# Fitting an antibody Fv to the PLC-3 SH2 domain

The starting design is an antibody Fv set against the SH2 domain of Caenorhabditis elegans PLC-3 (1-phosphatidylinositol 4,5-bisphosphate phosphodiesterase gamma).

Target: WFSATADKEKAEELLSLVPEDGAFLIRTSSTDSSVYVLSLKVDGEFWHYRLKRDGRIFVVNQKVFENLNQIVEFYANREFVRGISLRFPV

Starting design: VH: QVQLVQSGAEVKKPGASVKVSCKASGYTSKNDVMHWVRQAPGQGLEWMGYIIPGFGIIKYNEKFRGKATMTSDTSASTAYMELSSLRSDDTAVYYCARYDWLDDDPWYWGQGTTVTVSS VL: DIVMTQSPSTLSASVGDRVTITCKASQDVDIYLAWYQQKPGKAPKLLISDISKLQSGVPSRFSGSGSGTEFTLTISSLQPDDFATYFCQQSEFLLWTFGQGTKLEIK

Modelled complex:
């Protein structure tokens, strides 16, 4: 589910291979390597959500996470956005 | 259910220090965040900062840097806030408040600890 | 720093009235806006989180709305138990800021 090299267009191409909502990957931002982007299929469309690290933590939906893997594991079976979980890693 | 129980009221003289405790009962997670908030008499709420005991991370509101020191004892499920060089304008009720990482409604508040600084 | 400004500072109303309290943020706080009720000598009580999510045990006469930088707390039919001070709070990135409070006095 992680790509250090995919940009927005490549991410959407990869997500298109999975027909279901909840297809996702995490990538580095093409403009700022200190920022990660969670790319997700929601309602047949693509969402790109910026994940900013503040020192040793990520804050997502007011919850603290130590790393990207913890985010993915937490939201695998819990709603991340609009009823959609991070269900199908690409 | 998580409950936050704070230490009792304190009366101190100017120049002294005080250490307020906040014990969490029930389930806790290393991802839990404990916030500290003060309320001077007749005033609003002021955020002092947070501590994430499981990660050893502390963030202070700059207004309170040097005045407040936040620590924790994870084995006792207890957070501490120490105030140094007390002045009369440090007289307030001090609250801990917790964001519970697993809960749907994560905001829990302690009952408050009154610290009175008088000569 | 994000500044939260409440209006009015004091509100007088009668039992049965519909009341509205407004909170303005100095910048967009996303959905991370909460409302608290505080009675004298008591800790703040969370009423609403995430702009409009009513907390368990809070009467349905309380509701929250708004987006971006402007938010409202509404009490649809004021009850005697509702006189208190109300605070809005933003919590984006765990950095808390409170509004200065609105004292609701029953007329």
């Amino acid at each position: 589910w992680f790509s250090a090299t995919a940009d927005k267009e490549k991410a959407e191409e990869l997500l298109s291979l999975v027909p279901e909502d909840g297809a996702f990957l995490i990538r580095t931002s093409s403009t700022d390597s200190s920022v990660y982007v969670l790319s997700l299929k929601v309602d047949g469309e693509f969402w790109h959500y910026r994940l900013k690290r503040d020192g040793r933590i990520f804050v997502v939906n007011q919850k603290v996470f130590e790393n990207l893997n913890q985010i993915v594991e937490f939201y695998a079976n819990r709603e991340f956005v609009r009823g959609i979980s991070l269900r199908f890693p690409v | 259910q998580v409950q936050l129980v704070q230490s009792g009221a304190e009366v101190k003289k100017p120049g002294a220090s005080v250490k307020v405790s906040c014990k969490a009962s029930g389930y806790t997670s290393k991802n839990d965040v404990m916030h500290w908030v003060r309320q001077a008499p007749g005033q609003g709420l002021e955020w002092m900062g947070y501590i994430i005991p499981g990660f050893g991370i502390i963030k202070y509101n700059e207004k309170f840097r040097g005045k407040a020191t936040m620590t924790s004892d994870t084995s006792a499920s207890t957070a501490y806030m120490e105030l140094s060089s007390l002045r009369s304008d440090d007289t307030a009720v001090y609250y801990c408040a917790r964001y519970d990482w697993l809960d749907d409604d994560p905001w829990y508040w302690g009952q408050g600890t009154t610290v009175t600084v008088s000569s | 720093d994000i500044v939260m400004t409440q209006s009015p500072s004091t509100l007088s109303a009668s039992v049965g009235d519909r009341v509205t309290i407004t909170c303005k943020a100095s910048q967009d706080v996303d959905i991370y806006l909460a409302w608290y009720q505080q009675k004298p000598g008591k800790a703040p009580k969370l009423l609403i989180s995430d702009i409009s999510k009513l907390q368990s045990g809070v009467p349905s006469r309380f509701s929250g709305s708004g987006s971006g930088t402007e938010f409202t707390l509404t009490i649809s039919s004021l009850q005697p138990d509702d006189f208190a001070t109300y605070f809005c709070q933003q919590s984006e990135f765990l950095l808390w800021t409170f509004g200065q409070g609105t004292k609701l006095e029953i007329k």

Numbering runs sequentially along each chain, without an antibody scheme. All structures and binding changes here are computed predictions, not measurements.

In CDR-H3, VH Trp101 lies against target Lys63, Phe65, Gln70 and Phe74. VH Val33, Ile52 and Phe55 gather around target Val64, while VH Lys30 forms a salt bridge with target Glu66. The VL loops meet target Asp54, Val59 and Gln62. Each mutant is made from, and compared with, the best design so far, called the parent.

## 1. VH Val33→Trp and Phe55→Arg

Problem: Do VH Val33→Trp and Phe55→Arg reduce affinity for the target?

Solution: Yes, predicted affinity falls sharply. In the parent, both residues touch target Val64, and VH Phe55 also lies against target Ile57 and Glu66. Added bulk or charge may suit this largely nonpolar patch poorly, but the mutant cannot be placed reliably enough to tell.

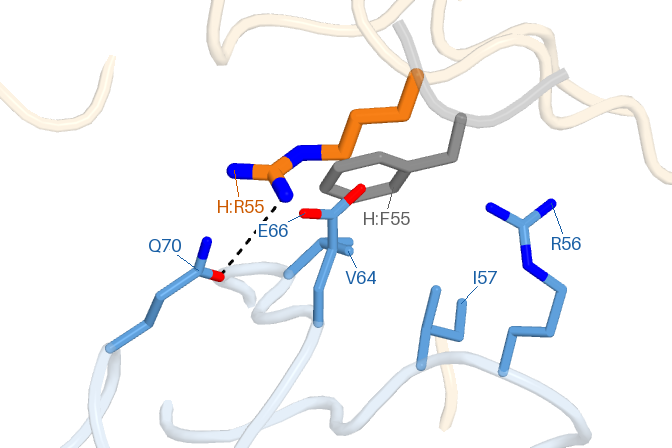
VH Phe55→Arg, with the old side chain gray, the new one orange, and target Arg56, Ile57, Val64 and Glu66 blue. Each close-up shows one of several predicted models, with close polar atoms joined by dashes; the discussion ignores those that don't recur across predictions.

## 2. VH Trp101→Glu and VL Phe93→Lys

Problem: Would VH Trp101→Glu with VL Phe93→Lys disrupt binding?

Solution: Yes, modelled binding is severely disrupted. Charged groups replace the tryptophan beside target Phe65 and Phe74 and the phenylalanine beside target Asp54 and Val59. Lost aromatic packing is a plausible cause, though the new pose is uncertain.

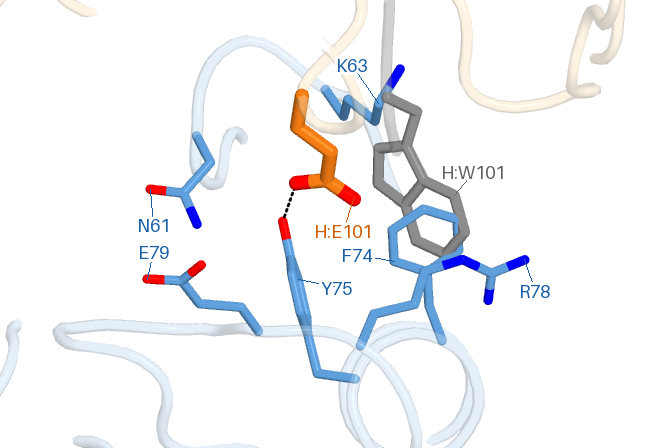
VH Trp101→Glu, with the old binder overlaid on the new pose near target Lys63, Phe74 and Arg78.

## 3. VH Tyr50→Leu and Leu102→Val

Problem: Is the mutant with VH Tyr50→Leu and Leu102→Val going to bind worse?

Solution: No, it is predicted to bind about equally, and the parent stays. VH position 50 loses a faint contact with target Ile57, while either residue at VH 102 only grazes target Phe74 and Arg78. A new salt bridge from VH Lys59 to target Asp54 may offset reduced packing on target Val64.

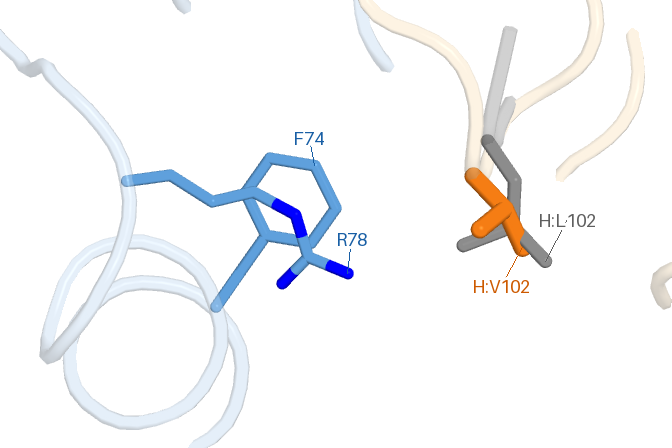
VH Leu102→Val beside target Phe74 and Arg78.

## 4. VH Asn31→Ser and Ile57→Val

Problem: Is VH Asn31→Ser with VH Ile57→Val a gain, a loss or neutral for binding?

Solution: A predicted loss. Asparagine hydrogen-bonds to target Gln70 and the Val64 backbone, whereas the shorter serine merely rests against Val64. VH position 57 trades target Arg56 for target Ile57, and the pose shifts. The missing hydrogen bonds may contribute.

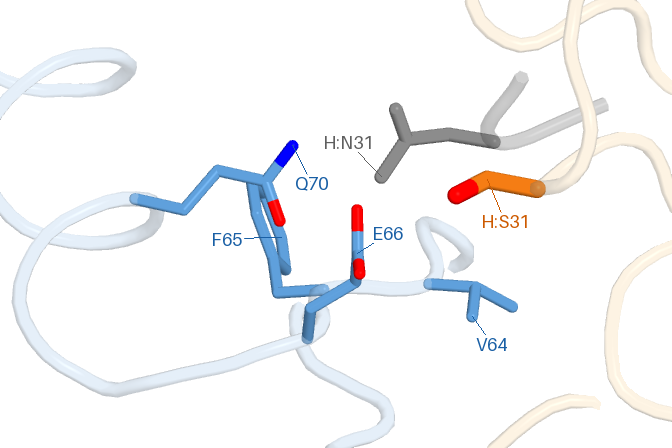
VH Asn31→Ser beside target Val64, Glu66 and Gln70.

## 5. VH Trp101→Lys

Problem: Does VH Trp101→Lys reduce affinity?

Solution: Yes, computed affinity drops steeply, and no dependable pose emerges. This single substitution isolates the tryptophan. A flexible, charged lysine probably cannot replace a broad ring that covers target Phe65 and Phe74 and hydrogen-bonds to the target Val64 backbone.

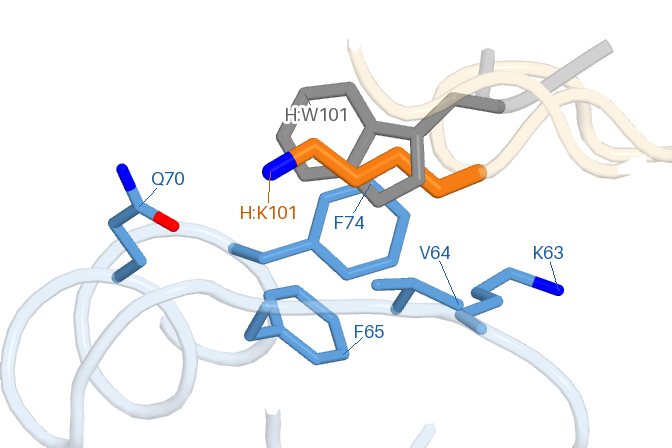
VH Trp101→Lys among target Lys63, Phe65, Gln70 and Phe74.

## 6. VH Asn31→Ser and VL Phe93→Tyr

Problem: Would VH Asn31→Ser with VL Phe93→Tyr disrupt binding?

Solution: Yes, binding is predicted to weaken. Serine again removes the amide that bonds to target Val64 and Gln70, while tyrosine adds a hydroxyl to the ring beside target Asp54 and Val59. The pose is too uncertain to assign a cause.

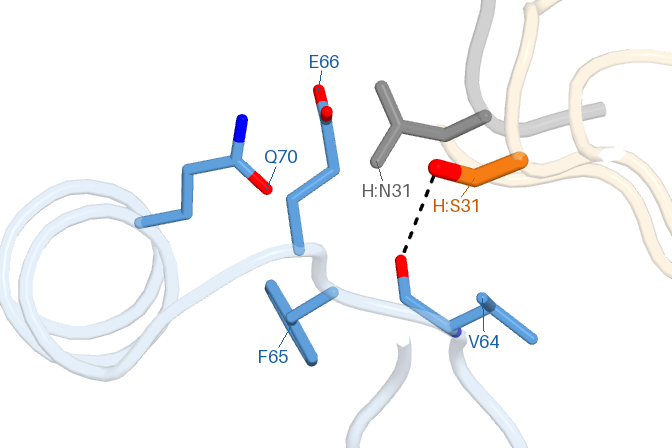
VH Asn31→Ser near target Val64, Phe65 and Gln70.

## 7. VH Tyr99→Leu

Problem: Is the VH Tyr99→Leu mutant going to bind worse?

Solution: No, modelled binding is about equal, so the parent stays. Tyrosine hydrogen-bonds to target Lys63 and the Asn61 backbone and lies against Gln62 and Lys63, while leucine only brushes Gln62. The tyrosine's contacts seem dispensable, perhaps because water competes well for those hydrogen bonds.

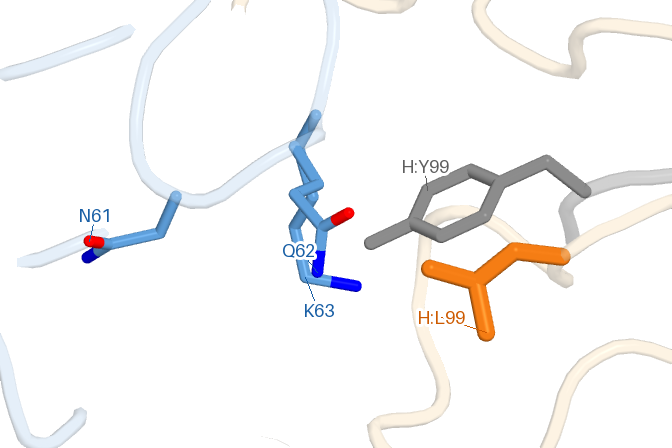
VH Tyr99→Leu beside target Asn61, Gln62 and Lys63.

## 8. VH Asn31→Tyr and Trp107→Asp

Problem: Should VH Asn31→Tyr with Trp107→Asp be labelled a gain, a loss or neutral?

Solution: A gain in predicted binding, and this mutant becomes the parent. Tyrosine gives up the backbone bond to target Val64 but packs against Val64 and Glu66 and hydrogen-bonds to Glu66 and Gln70. Its ring and hydroxyl plausibly suit this mixed surface. However, VH position 107 also loses a faint contact with target Gln62, and VL Asp28 gains a backbone hydrogen bond to target Arg50, so the credit cannot be assigned.

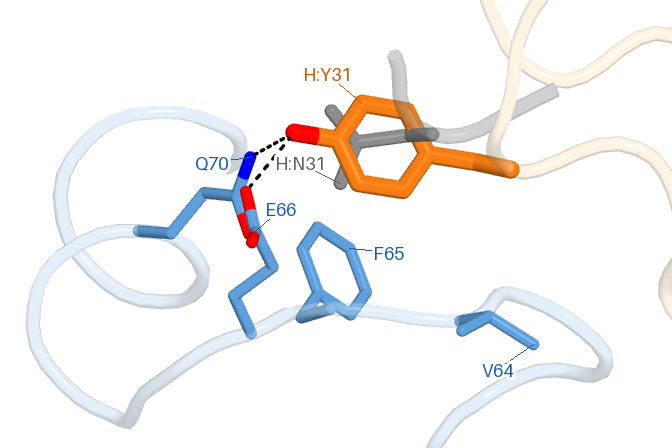
VH Asn31→Tyr beside target Val64, Glu66 and Gln70.

## 9. VL Asp30→Gln

Problem: Does VL Asp30→Gln reduce affinity?

Solution: No, predicted affinity increases, and the substitution is carried forward. Aspartate only skims target His48, Tyr49 and Arg50. Glutamine settles against Tyr49 and Arg50 and hydrogen-bonds to the Arg50 backbone. Its extra length and its amide, which can donate a hydrogen bond, probably help CDR-L1 engage this target strand.

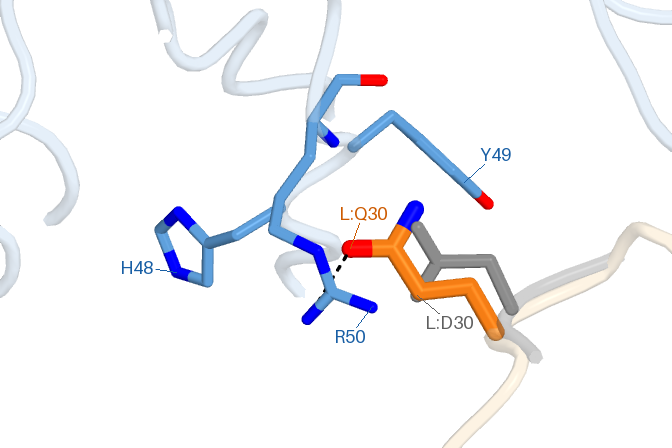
VL Asp30→Gln beside target His48, Tyr49 and Arg50.

## 10. VL Gln30→Asp and Ile31→Ser

Problem: Would VL Gln30→Asp with Ile31→Ser disrupt binding?

Solution: Yes, computed binding is much weaker. Restoring aspartate removes glutamine's packing and its bond to the target Arg50 backbone. Isoleucine lies against target Tyr49 and Val81, whereas serine scarcely reaches Tyr49. VL Asp28 also loses its bond to target Arg50, suggesting that CDR-L1 loosens as a whole.

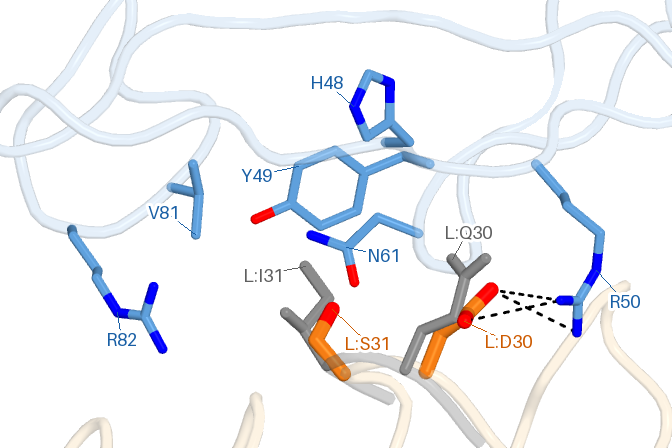
VL Gln30→Asp and Ile31→Ser near target Tyr49, Arg50 and Val81.

## 11. VL Asp28→Thr and Phe93→Met

Problem: Will the mutant with VL Asp28→Thr and Phe93→Met bind worse?

Solution: Yes, it is expected to bind worse. Threonine loses the backbone hydrogen bond to target Arg50. In this parent, VL Phe93 lies along target Arg50, Leu51 and Lys52, while methionine meets Lys52 and Val59. Both substitutions give up contact with Arg50, and either could be responsible.

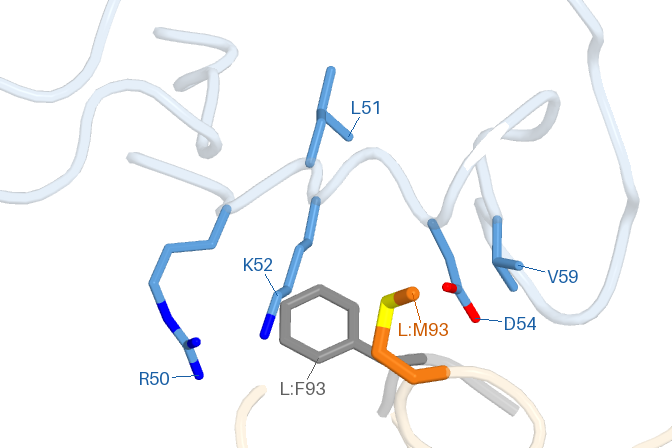
VL Phe93→Met near target Arg50, Leu51, Lys52 and Val59.

## 12. VH Tyr99→Pro and VL Glu92→Arg

Problem: Is VH Tyr99→Pro with VL Glu92→Arg a gain, a loss or neutral?

Solution: A large predicted loss. Arginine replaces a salt bridge to target Arg50 with a nearby like charge, and VL Asp28 and Gln30 lose their bonds to that residue. Proline still touches target Gln62 but lacks tyrosine's hydrogen bond to it. The earlier tolerance of leucine at VH 99 points toward the charge reversal, though proline could also distort CDR-H3.

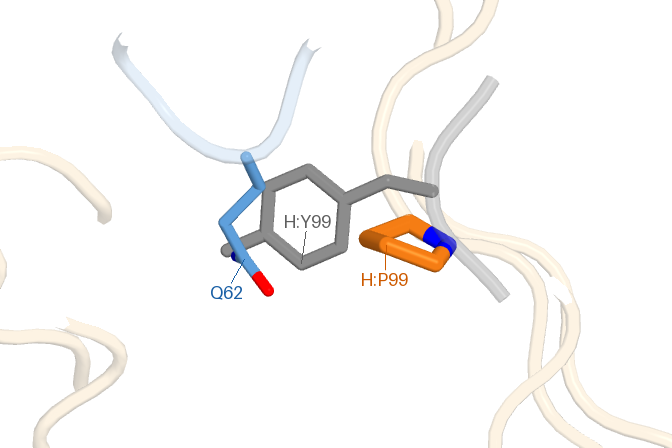
VH Tyr99→Pro beside target Gln62.

## 13. VH Tyr31→Leu and Phe55→Tyr

Problem: Do VH Tyr31→Leu and Phe55→Tyr reduce affinity?

Solution: Yes, modelled affinity decreases. Leucine keeps contact with target Val64 but cannot hydrogen-bond to Glu66 or Gln70. The new VH Tyr55 bonds to target Glu66, yet loses the Val64 packing and the backbone bond to target Arg56. The added hydroxyl apparently does not repay these losses.

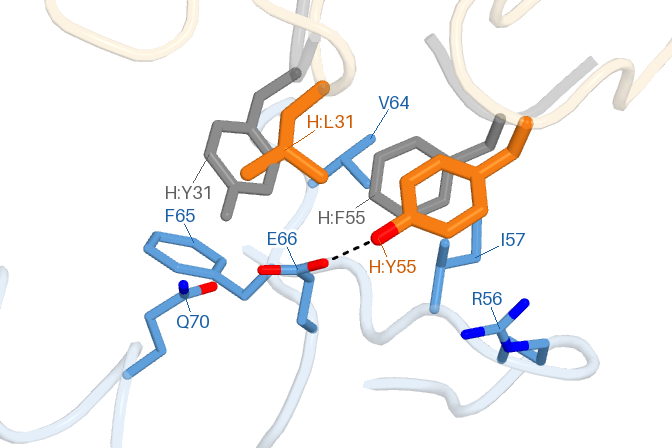
VH Phe55→Tyr and Tyr31→Leu near target Arg56, Val64, Glu66 and Gln70.

## 14. VH Ile52→Trp

Problem: Would VH Ile52→Trp disrupt binding?

Solution: Yes, predicted binding weakens. Tryptophan presses against target Ile57 and Val64, which the parent's isoleucine only grazes, so the contacts do not explain the result. The large ring may be awkward to accommodate.

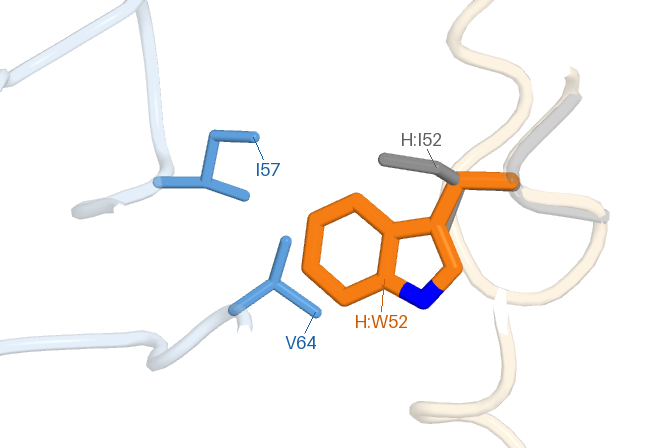
VH Ile52→Trp beside target Ile57 and Val64.

## 15. VH Ile58→Thr and VL Ser52→Asp

Problem: Is the mutant with VH Ile58→Thr and VL Ser52→Asp going to bind worse?

Solution: No, it is predicted to bind better and becomes the parent. Serine has no lasting target contact, whereas aspartate forms a salt bridge with target Arg82. VL Asp50 gains a backbone bond to that arginine, and VL Tyr32 bonds to the target Asn61 backbone. Neither residue at VH 58 steadily touches the target, so the charge pair is the likelier cause, though it is not tested alone.

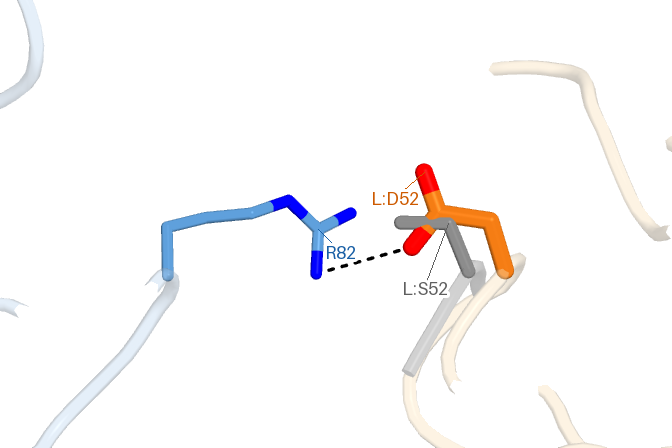
VL Ser52→Asp beside target Arg82.

## 16. VH Tyr31→Gln and VL Phe93→Arg

Problem: Does VH Tyr31→Gln with VL Phe93→Arg count as a gain, a loss or neutral?

Solution: A large loss in computed binding. Glutamine touches target Val64 and bonds to its backbone but gives up Glu66 and Gln70. Arginine retains only target Lys52 from phenylalanine's contacts, and its charge probably suits that basic strand poorly. VL hydrogen bonds to target Asn61, Gln62 and Arg82 also disappear.

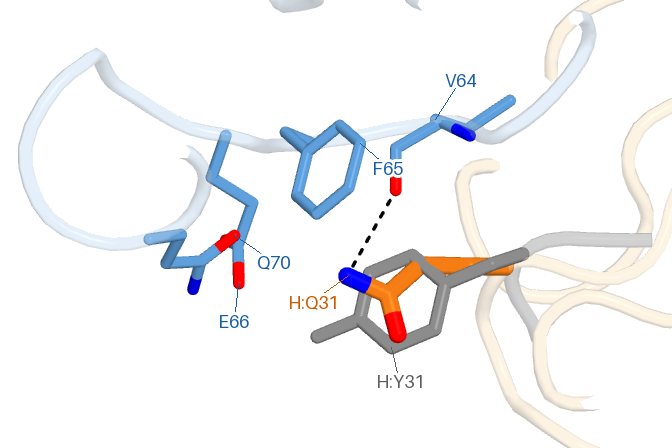
VH Tyr31→Gln beside target Val64, Glu66 and Gln70.

## 17. VL Trp96→Thr

Problem: Does VL Trp96→Thr reduce affinity?

Solution: Yes, affinity is predicted to decrease. Tryptophan hydrogen-bonds to target Gln62, while threonine makes no lasting contact, probably because it is too short. VL Asp50 also loses its bond to target Arg82, and a new bond from VL Tyr32 to target Asn61 apparently does not compensate.

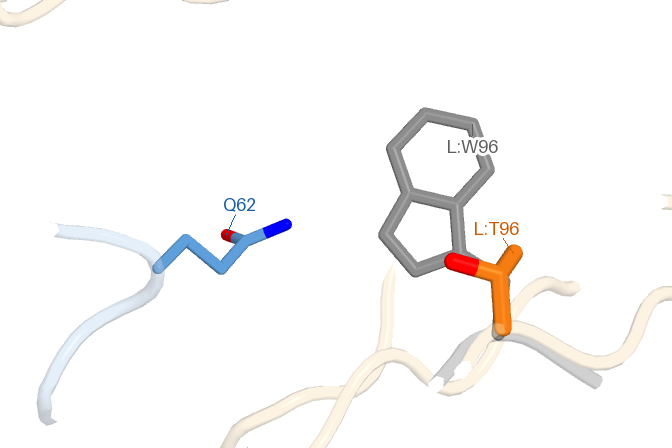
VL Trp96→Thr beside target Gln62.

## What this target wants from a binder

The best design is mutant 15, predicted to bind far better than the start. It carries VH Asn31→Tyr, Ile58→Thr and Trp107→Asp, with VL Asp30→Gln and Ser52→Asp.

Final design: VH: QVQLVQSGAEVKKPGASVKVSCKASGYTSKYDVMHWVRQAPGQGLEWMGYIIPGFGITKYNEKFRGKATMTSDTSASTAYMELSSLRSDDTAVYYCARYDWLDDDPDYWGQGTTVTVSS VL: DIVMTQSPSTLSASVGDRVTITCKASQDVQIYLAWYQQKPGKAPKLLISDIDKLQSGVPSRFSGSGSGTEFTLTISSLQPDDFATYFCQQSEFLLWTFGQGTKLEIK

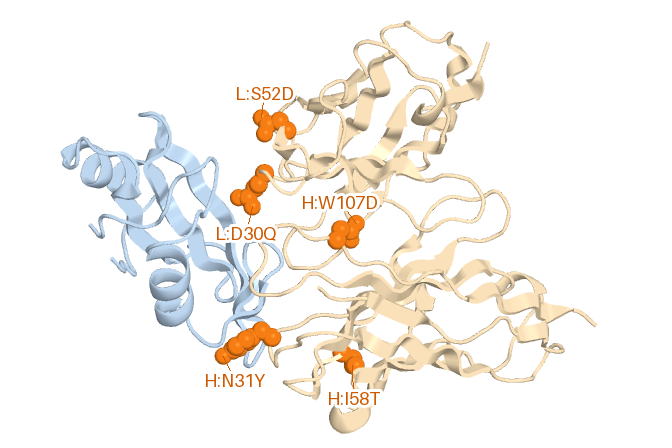
The final complex, with the target pale blue, the binder pale orange and side chains that differ from the start as orange spheres.

On VH, the predictions favor tryptophan at 101 against target Lys63, Phe65 and Phe74. Paired substitutions also point to tyrosine at VH 31, reaching target Glu66 and Gln70, and phenylalanine at VH 55 over target Ile57 and Val64.

On VL, they favor glutamine at 30 for the target Arg50 backbone and tryptophan at 96 for target Gln62. Less directly, they support nonpolar VL Ile31 and aromatic VL Phe93 along the strand bearing target Arg50, with acidic residues at VL 92 and 52 facing target Arg50 and Arg82, respectively.

The predictions argue against replacing interface rings with charged side chains, placing positive charge near target Arg50, and enlarging VH Ile52 to tryptophan. They favor side chains that match the neighboring target surface in reach, shape and charge.